The binder covers a largely hydrophobic face of one target helix, along with neighbouring strands and loops that carry polar and charged groups. The target is a phage head-tail joining protein domain-containing protein from Symmachiella macrocystis.

Target sequence: MGGDLLSTLERAARILAKAINRSSGERVEYVRDASSVLVSAVPGSTGYEHNQTNGITLRVKVRDFLITAADLVIGETLILPERGDVVRHTVCDEVLIFEVLDMGGGSHYVPSDPWGTILRVHCKQTGTEAVE

Starting design, a 94-residue minibinder: SPYKLVRTRQEGDRLVIDIEYDFPLRLLRRAARNLRESLRPLGFEVELDEDRRTIRFRISERRFRETFGLSPSALRAFAIILANLTGQVLQAQQ

A model of the two together, with the target as the first chain:
């Protein structure tokens, strides 16, 4: 009643997105430069990108992560994904390293809804580390 | 579209949202289990109708207003948001 219906619906979308991502997501470390934040991210299916360099075709694993935008807070600043950011996903004894990048579609991330409550972040696997 | 069909209705003081998807049943079972857990604190009951590939969400009008600040007249708009968010998760996991 006392507010704009659209703004109330936006708040509802944020509440839903947080709840849904928390139950369906896995904890990952989102890294920018020397800082990071632990967030819940829904890992997408693994895809492959073919990169050709000097006549050699390399297959690179790619993966989207669905991240609740409100969780991307580093140093109390709400951020948006940037090219070169890193997602670190620990699985058993390994940490899978993903770099946020632009893949074919002209953007390194896309919002999943008009308010951008969930961001679909495009990543390329660049490495693996042992858990220390 | 990450979902096939959204239906809404009000049954007394209960609001009902049915969302039909076109994903493998294994994924729908996982989704329904996870959604039941995550949405229960918000006041939702969640059921899976496997034959119709439909997840049913039920919430009282009171809880809907308390949690989201919405009246039943906004139920369909809310249901579309829910369908898109849940469908994006299912699509990512496929």
């Amino acid at each position: 009643m006392g507010g704009d219906l659209l703004s109330t619906l936006e708040r509802a979308a944020r509440i839903l997105a947080k709840a849904i991502n928390r139950s369906s997501g896995e904890r990952v470390e989102y890294v920018r430069d020397a800082s990071s934040v632990l967030v819940s991210a829904v890992p997408g299916s693994t895809g492959y990108e073919h990169n050709q360099t000097n006549g050699i075709t390399l297959r690179v694993k790619v993966r989207d992560f669905l991240i609740t935008a409100a969780d991307l807070v580093i140093g109390e600043t709400l951020i948006l994904p940037e090219r070169g950011d890193v997602v670190r996903h620990t699985v058993c004894d390994e940490v899978l390293i993903f770099e946020v990048l632009d893949m074919g579609g002209g953007s390194h991330y896309v919002p999943s809804d008009p308010w951008g409550t969930i961001l679909r972040v495009h990543c390329k696997q660049t490495g693996t580390e042992a858990v220390e | 579209s990450p979902y096939k069909l959204v239906r809404t209705r009000q049954e007394g003081d209960r609001l009902v949202i049915d969302i039909e998807y076109d994903f493998p049943l294994r994924l729908l079972r996982r989704a329904a289990r996870n959604l039941r857990e995550s949405l229960r604190p918000l006041g939702f009951e969640v059921e899976l109708d496997e034959d119709r590939r439909t997840i049913r969400f039920r919430i009282s009008e009171r809880r809907f207003r308390e949690t989201f600040g919405l009246s039943p007249s906004a139920l369909r708009a809310f249901a579309i948001i829910l369908a898109n968010l849940t469908g994006q998760v299912l699509q990512a996991q496929q």

The binder's F68, F78, I81, L82 and L85 lie against the target helix. Further along binder helix 3, Q88 hydrogen-bonds to target R120, and A92 forms a backbone-to-backbone hydrogen bond with target S45. Target residues are always labelled as such, and all others are the binder's.

All structures and binding effects here are model predictions, not experimental findings. Each mutant is built on the running best, initially the starting design, and compared with it.

## Two aspartates

Problem: Do N34D and Q88D confer improved recognition of the target?

Solution: No, predicted recognition worsens. Position 34, in helix 1, only grazes target S23 and S24 either way. D88 forms a salt bridge with target R120 and a hydrogen bond with target S112. These look favourable, so the contacts do not explain the decline.

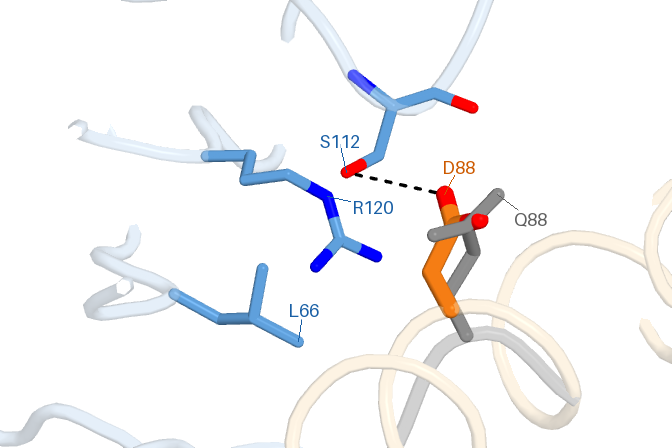
Q88D near target L66, S112 and R120, with the old side chain gray, the new one orange and target residues blue. Each close-up shows one of several predicted models, with close polar atoms joined by dashes; the description keeps to bonds found in a majority of the models.

## Tryptophan and arginine

Problem: Do F78W and Q88R strengthen the binder's hold on the target?

Solution: No, modelled binding gets weaker. W78 keeps phenylalanine's contact with target L16 but loses target A12, while F68 loses target L16. R88 bonds to the backbone of target S112 instead of to target R120. The bulkier ring or the added positive charge could be responsible.

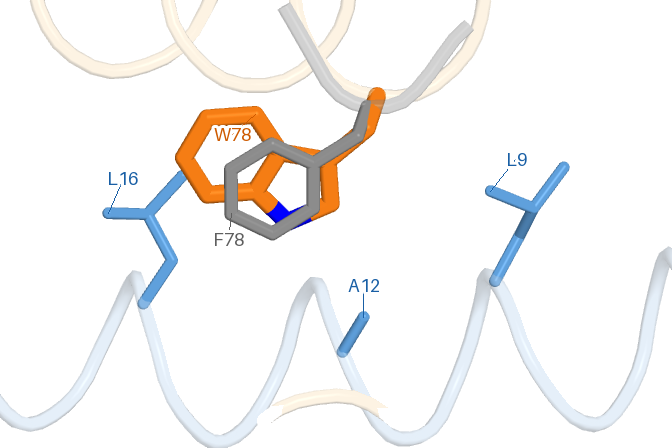
F78W beside target L9, A12 and L16.

## Late in helix 3

Problem: Is it true that V89F and A92R would leave binding unaffected?

Solution: No, binding is predicted to drop. F89 trades target L66 for target I20, S24 and V42. R92 gains a salt bridge with target D64 but sits near target R120, which loses its bond to Q88. Repulsion between the arginines may offset the new attraction.

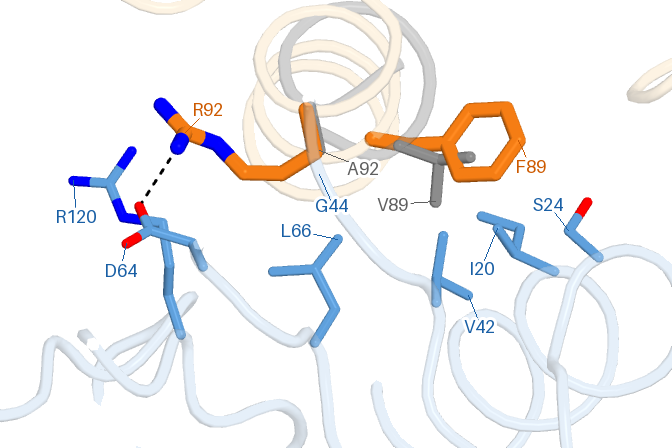
V89F and A92R among target I20, V42, D64, L66 and R120.

## Lysine and tyrosine

Problem: Do V89K and A92Y weaken the interaction?

Solution: Yes, they weaken the computed interaction. K89 hydrogen-bonds to target I20 and S24, and Y92 to the backbone of target D64 and F65. However, the bonds from position 92 to target S45 and from Q88 to target R120 disappear, suggesting that the larger residues disturb the original fit.

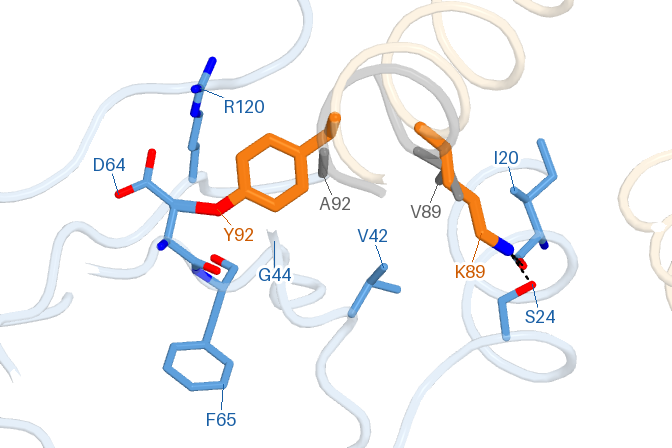
V89K and A92Y with target I20, S24, D64, F65 and R120.

## Two phenylalanines

Problem: Do F68I and F78V improve recognition of the target?

Solution: No; predicted recognition is about the same, and the running best stays. In helix 2, I68 keeps target L16 but loses target A12 and I15, while V78 scarcely reaches the target helix. Neither ring appears essential, though the contacts do not show why the lost packing costs so little.

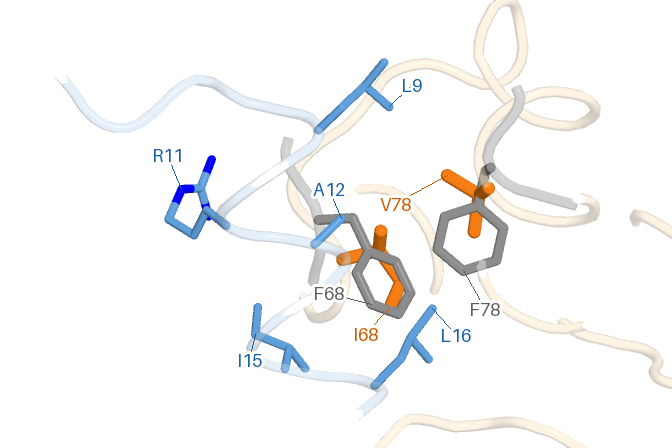
F68I and F78V facing target L9, A12, I15 and L16.

## Proline and leucine

Problem: Do A74P and Q93L strengthen how the binder holds onto the target?

Solution: No, predicted binding gets far weaker. Originally, A74 brushes target L5 and Q93 rests against target V42. The mutant cannot be placed reliably on the target, so its contacts are unknown. Proline might disturb helix 3, but that is conjecture.

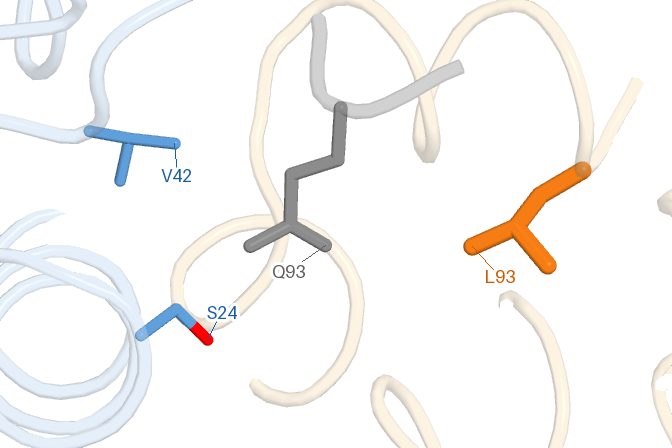
Q93L near target S24 and V42, with the mutant laid onto the earlier design's pose.

## Positions 25 and 91

Problem: Would L25I and Q91P leave binding unaffected?

Solution: No, binding would be expected to drop. Position 25 has no lasting target contact either way, and Q91 only skims target R120. With P91, the bonds from Q88 to target R120 and from A92 to target S45 vanish. Proline lacks a backbone amide hydrogen and plausibly distorts this end of helix 3.

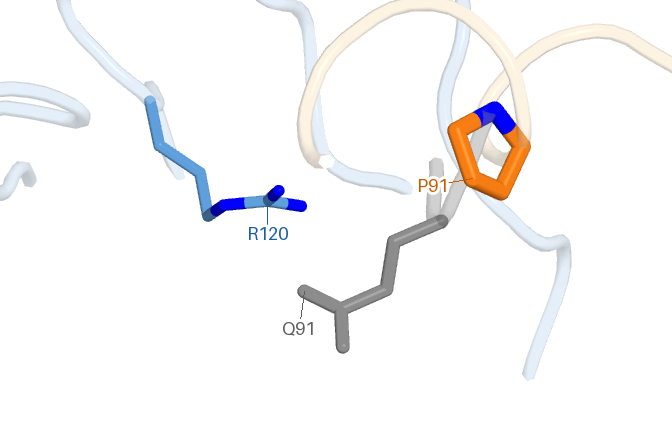
Q91P beside target R120.

## Methionine and lysine

Problem: Do G69M and I81K weaken the interaction?

Solution: No, the modelled interaction is essentially unaffected, and neither is kept. M69, in a loop, only brushes target T8 and R11. K81 retains isoleucine's contacts with target L9, A13 and W115, probably because lysine's long hydrocarbon stem can stand in for a hydrophobic side chain.

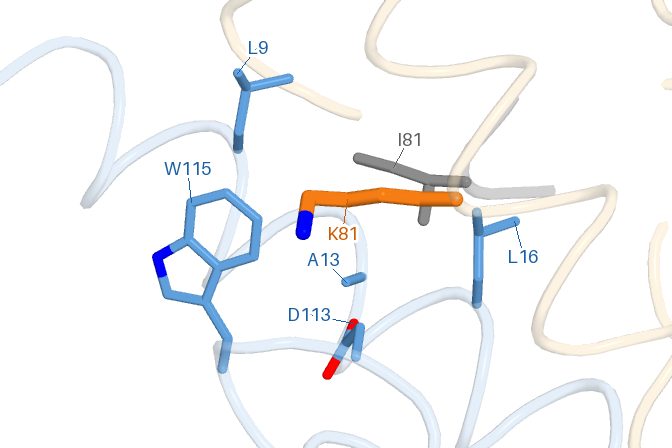
I81K among target L9, A13, D113 and W115.

## Glutamine and tyrosine

Problem: Do A74Q and A92Y confer improved recognition?

Solution: No, computed recognition worsens. Q74 settles against target L5, and Y92 spreads over the target strands and bonds to target R120. Yet Q88 loses its bond to that arginine, and positions 92 and 94 both lose theirs to target S45. The ring may be displacing the binder's tail.

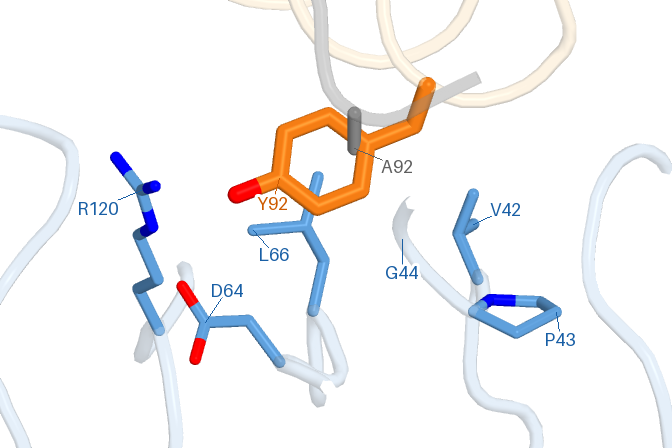
A92Y with target V42, G44, D64, L66 and R120.

## Positions 68 and 88

Problem: Do F68L and Q88K strengthen the binder's grip?

Solution: No, predicted binding stays roughly where it is, and the running best stands. L68 holds target A12 and I15 but lets go of target L16. K88 still lies against target S112 without bonding to target R120, so losing that bond seems insufficient by itself to explain earlier declines.

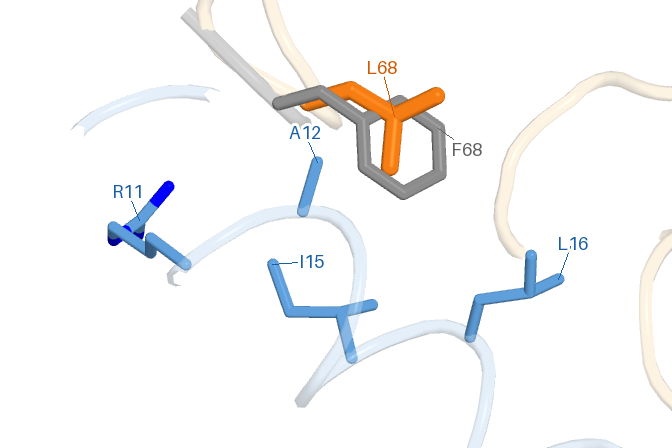
F68L beside target A12, I15 and L16.

## Alanine and valine

Problem: Is it true that S38A and I80V would leave binding unaffected?

Solution: No, binding is predicted to rise, and this mutant becomes the running best. A38 gives up serine's hydrogen bond to target S23 and only grazes target A19, I20 and S23. Position 80 makes no stable target contact before or after. The contacts do not explain the gain, although alanine's helical preference might steady helix 1.

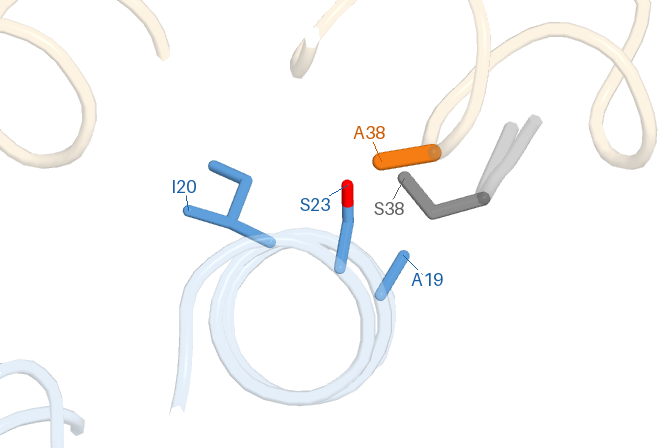
S38A opposite target A19, I20 and S23.

## Glutamate and leucine

Problem: Do L35E and F78L weaken the interaction?

Solution: No, the computed interaction is essentially unchanged, and neither is carried forward. E35, in helix 1, still leans on target I20, presumably through its carbon stem. L78 keeps target L16 and loses target A12, again suggesting that a smaller hydrophobic residue suffices here.

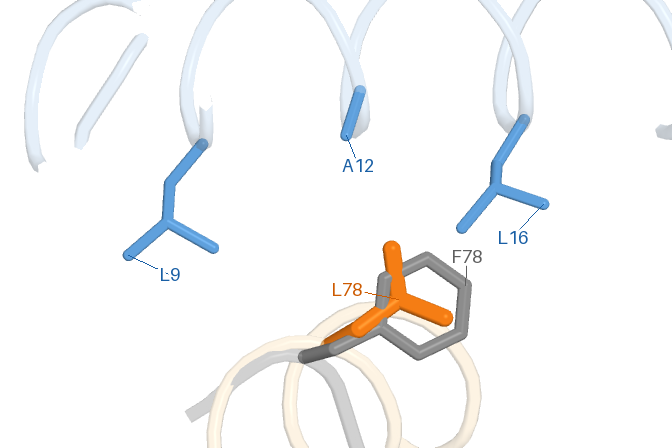
F78L near target L9, A12 and L16.

## Positions 86 and 91

Problem: Do T86I and Q91P improve recognition of the target?

Solution: No, predicted recognition worsens sharply. Position 86 barely reaches target I20 either way. V89 gains packing, but A92 and Q94 lose their backbone bonds to target S45. Both mutants containing P91 lose the A92 bond, which supports the idea of a distorted helix end.

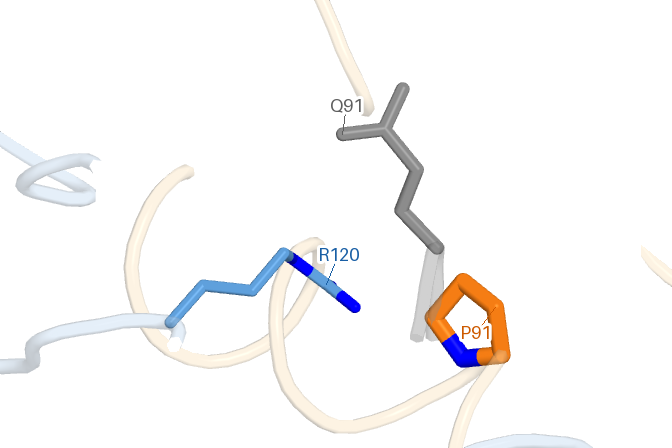
Q91P shown with target R120.

## Leucine and lysine

Problem: Do N34L and A92K strengthen the hold on the target?

Solution: No, modelled binding gets much weaker. L34 exchanges a backbone hydrogen bond to target S23 for contact with target S24. K92 moves from target L66 to target V42, and its bond to target S45 no longer joins two backbones. A long side chain may fit poorly here, though N34L could contribute.

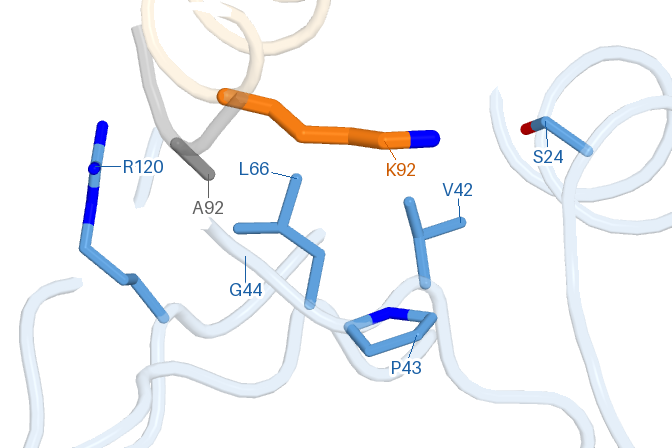
A92K among target V42, G44, L66 and R120.

## Histidine and leucine

Problem: Would A38H and A77L leave binding unaffected?

Solution: No, computed binding rises, and both enter the running best. H38 lies against target R22 and S23, reaching further than alanine, while L77 presents a larger hydrophobic side chain to target L9. L85 regains target I20 but loses target I118. Either substitution could be improving the fit along the target helix.

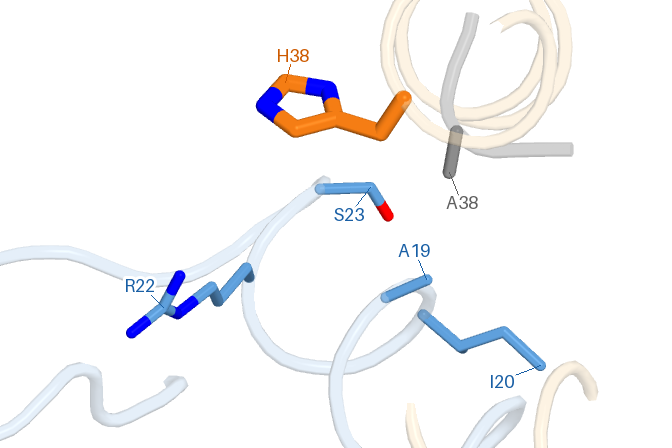
A38H beside target A19, I20, R22 and S23.

## Alanine and isoleucine

Problem: Do H38A and L85I weaken the interaction?

Solution: No, the predicted interaction tightens, making this the running best. A38 surrenders histidine's packing. I85 keeps target L16 and gains target A13, leaving target A17, I20 and D113. Elsewhere, L42 meets target A19 and Q91 meets target R120. Isoleucine's branching may seat helix 3 better, but its effect is not isolated.

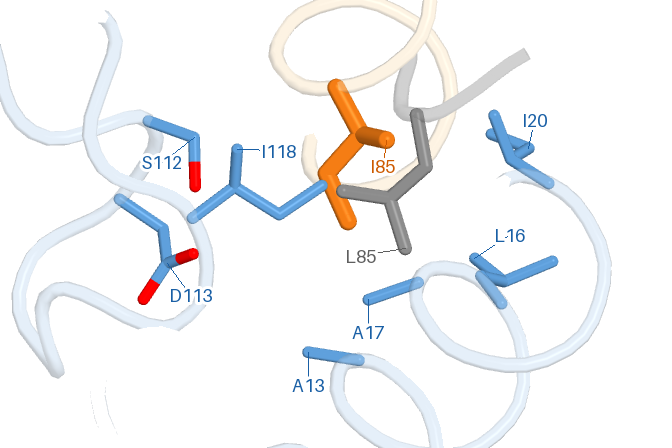
L85I with target A13, L16, A17, I20 and D113.

## Two glutamines

Problem: Do Q88L and Q91W confer improved recognition?

Solution: No, modelled recognition is far worse. L88 adds packing against target L66, I118 and R120 but cannot keep glutamine's hydrogen bond. W91, like Q91, lies against target R120. Surrounding that charge with two hydrophobic side chains may strip away water without supplying a polar partner.

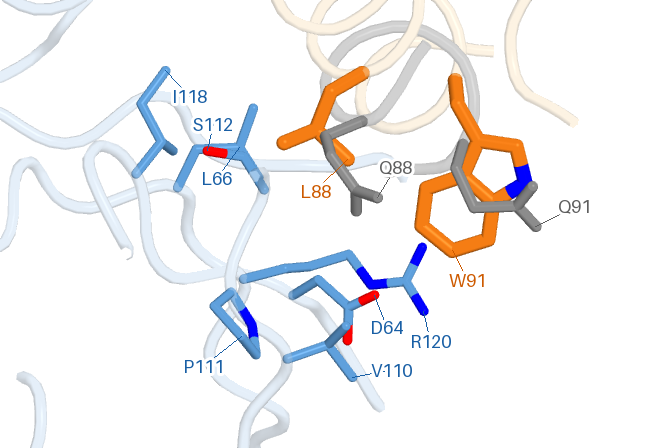
Q88L and Q91W near target L66, S112, I118 and R120.

## Isoleucine and tyrosine

Problem: Do A38I and A92Y strengthen how the binder holds onto the target?

Solution: No, predicted binding gets far weaker. I38 presses against target A19, I20 and S23, while L35 loses target I20. Y92 contacts the target strands widely, but positions 92 and 93 lose their bonds to target S45, and V89 loses target L66. Added bulk at either site may push neighbours out of place.

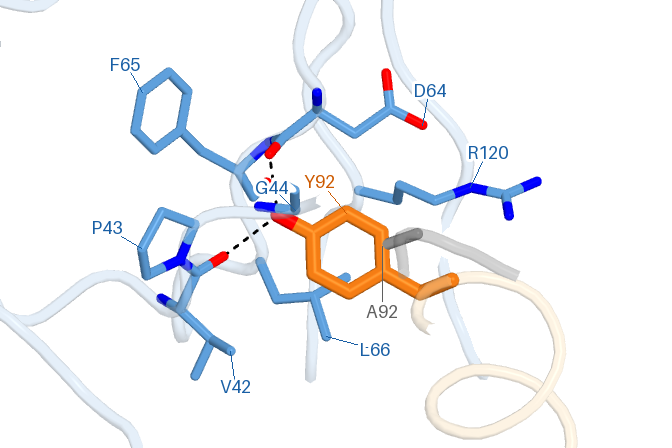
A92Y among target V42, D64, F65, L66 and R120.

## What the target favours

The overall best design comes from the H38A and L85I mutant. It differs from the start by S38A, A77L, I80V and L85I, and is predicted to bind far better, with a confidently modelled interface.

Final sequence: SPYKLVRTRQEGDRLVIDIEYDFPLRLLRRAARNLREALRPLGFEVELDEDRRTIRFRISERRFRETFGLSPSALRLFAVILANITGQVLQAQQ

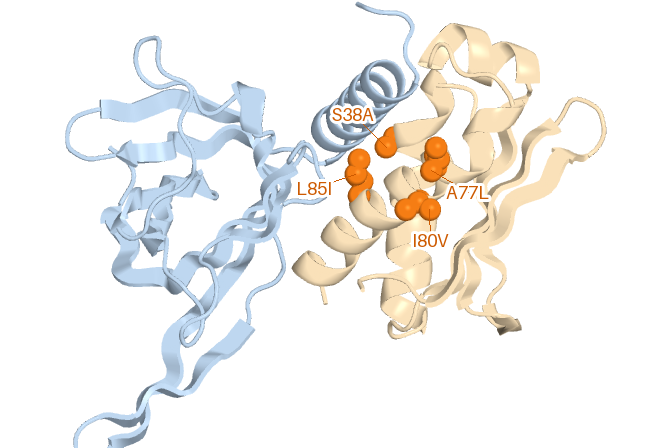
The whole final complex, with the target pale blue, the binder pale orange and side chains that differ from the start as orange spheres.

The predictions favour a hydrophobic surface along the target helix, from target L9 to target I20, supplied by L35, L42, F68, L70, L77, F78, I81, L82 and I85. Smaller aliphatic residues are tolerated at 68 and 78, as are glutamate at 35 and lysine at 81, which preserve the packing. Alanine and histidine at 38 both appear in improved mutants. Because the substitutions come in pairs, these individual preferences remain inferences.

Against the target strands and loops, the predictions favour keeping V89 and a small A92 against target L66, with the binder's backbone bonded to target S45. Glutamine suits 88 and 91 beside target R120, and lysine is tolerated at 88. They argue against proline in helix 3, large side chains at 92 and a hydrophobic pair around target R120, even where such changes add contacts.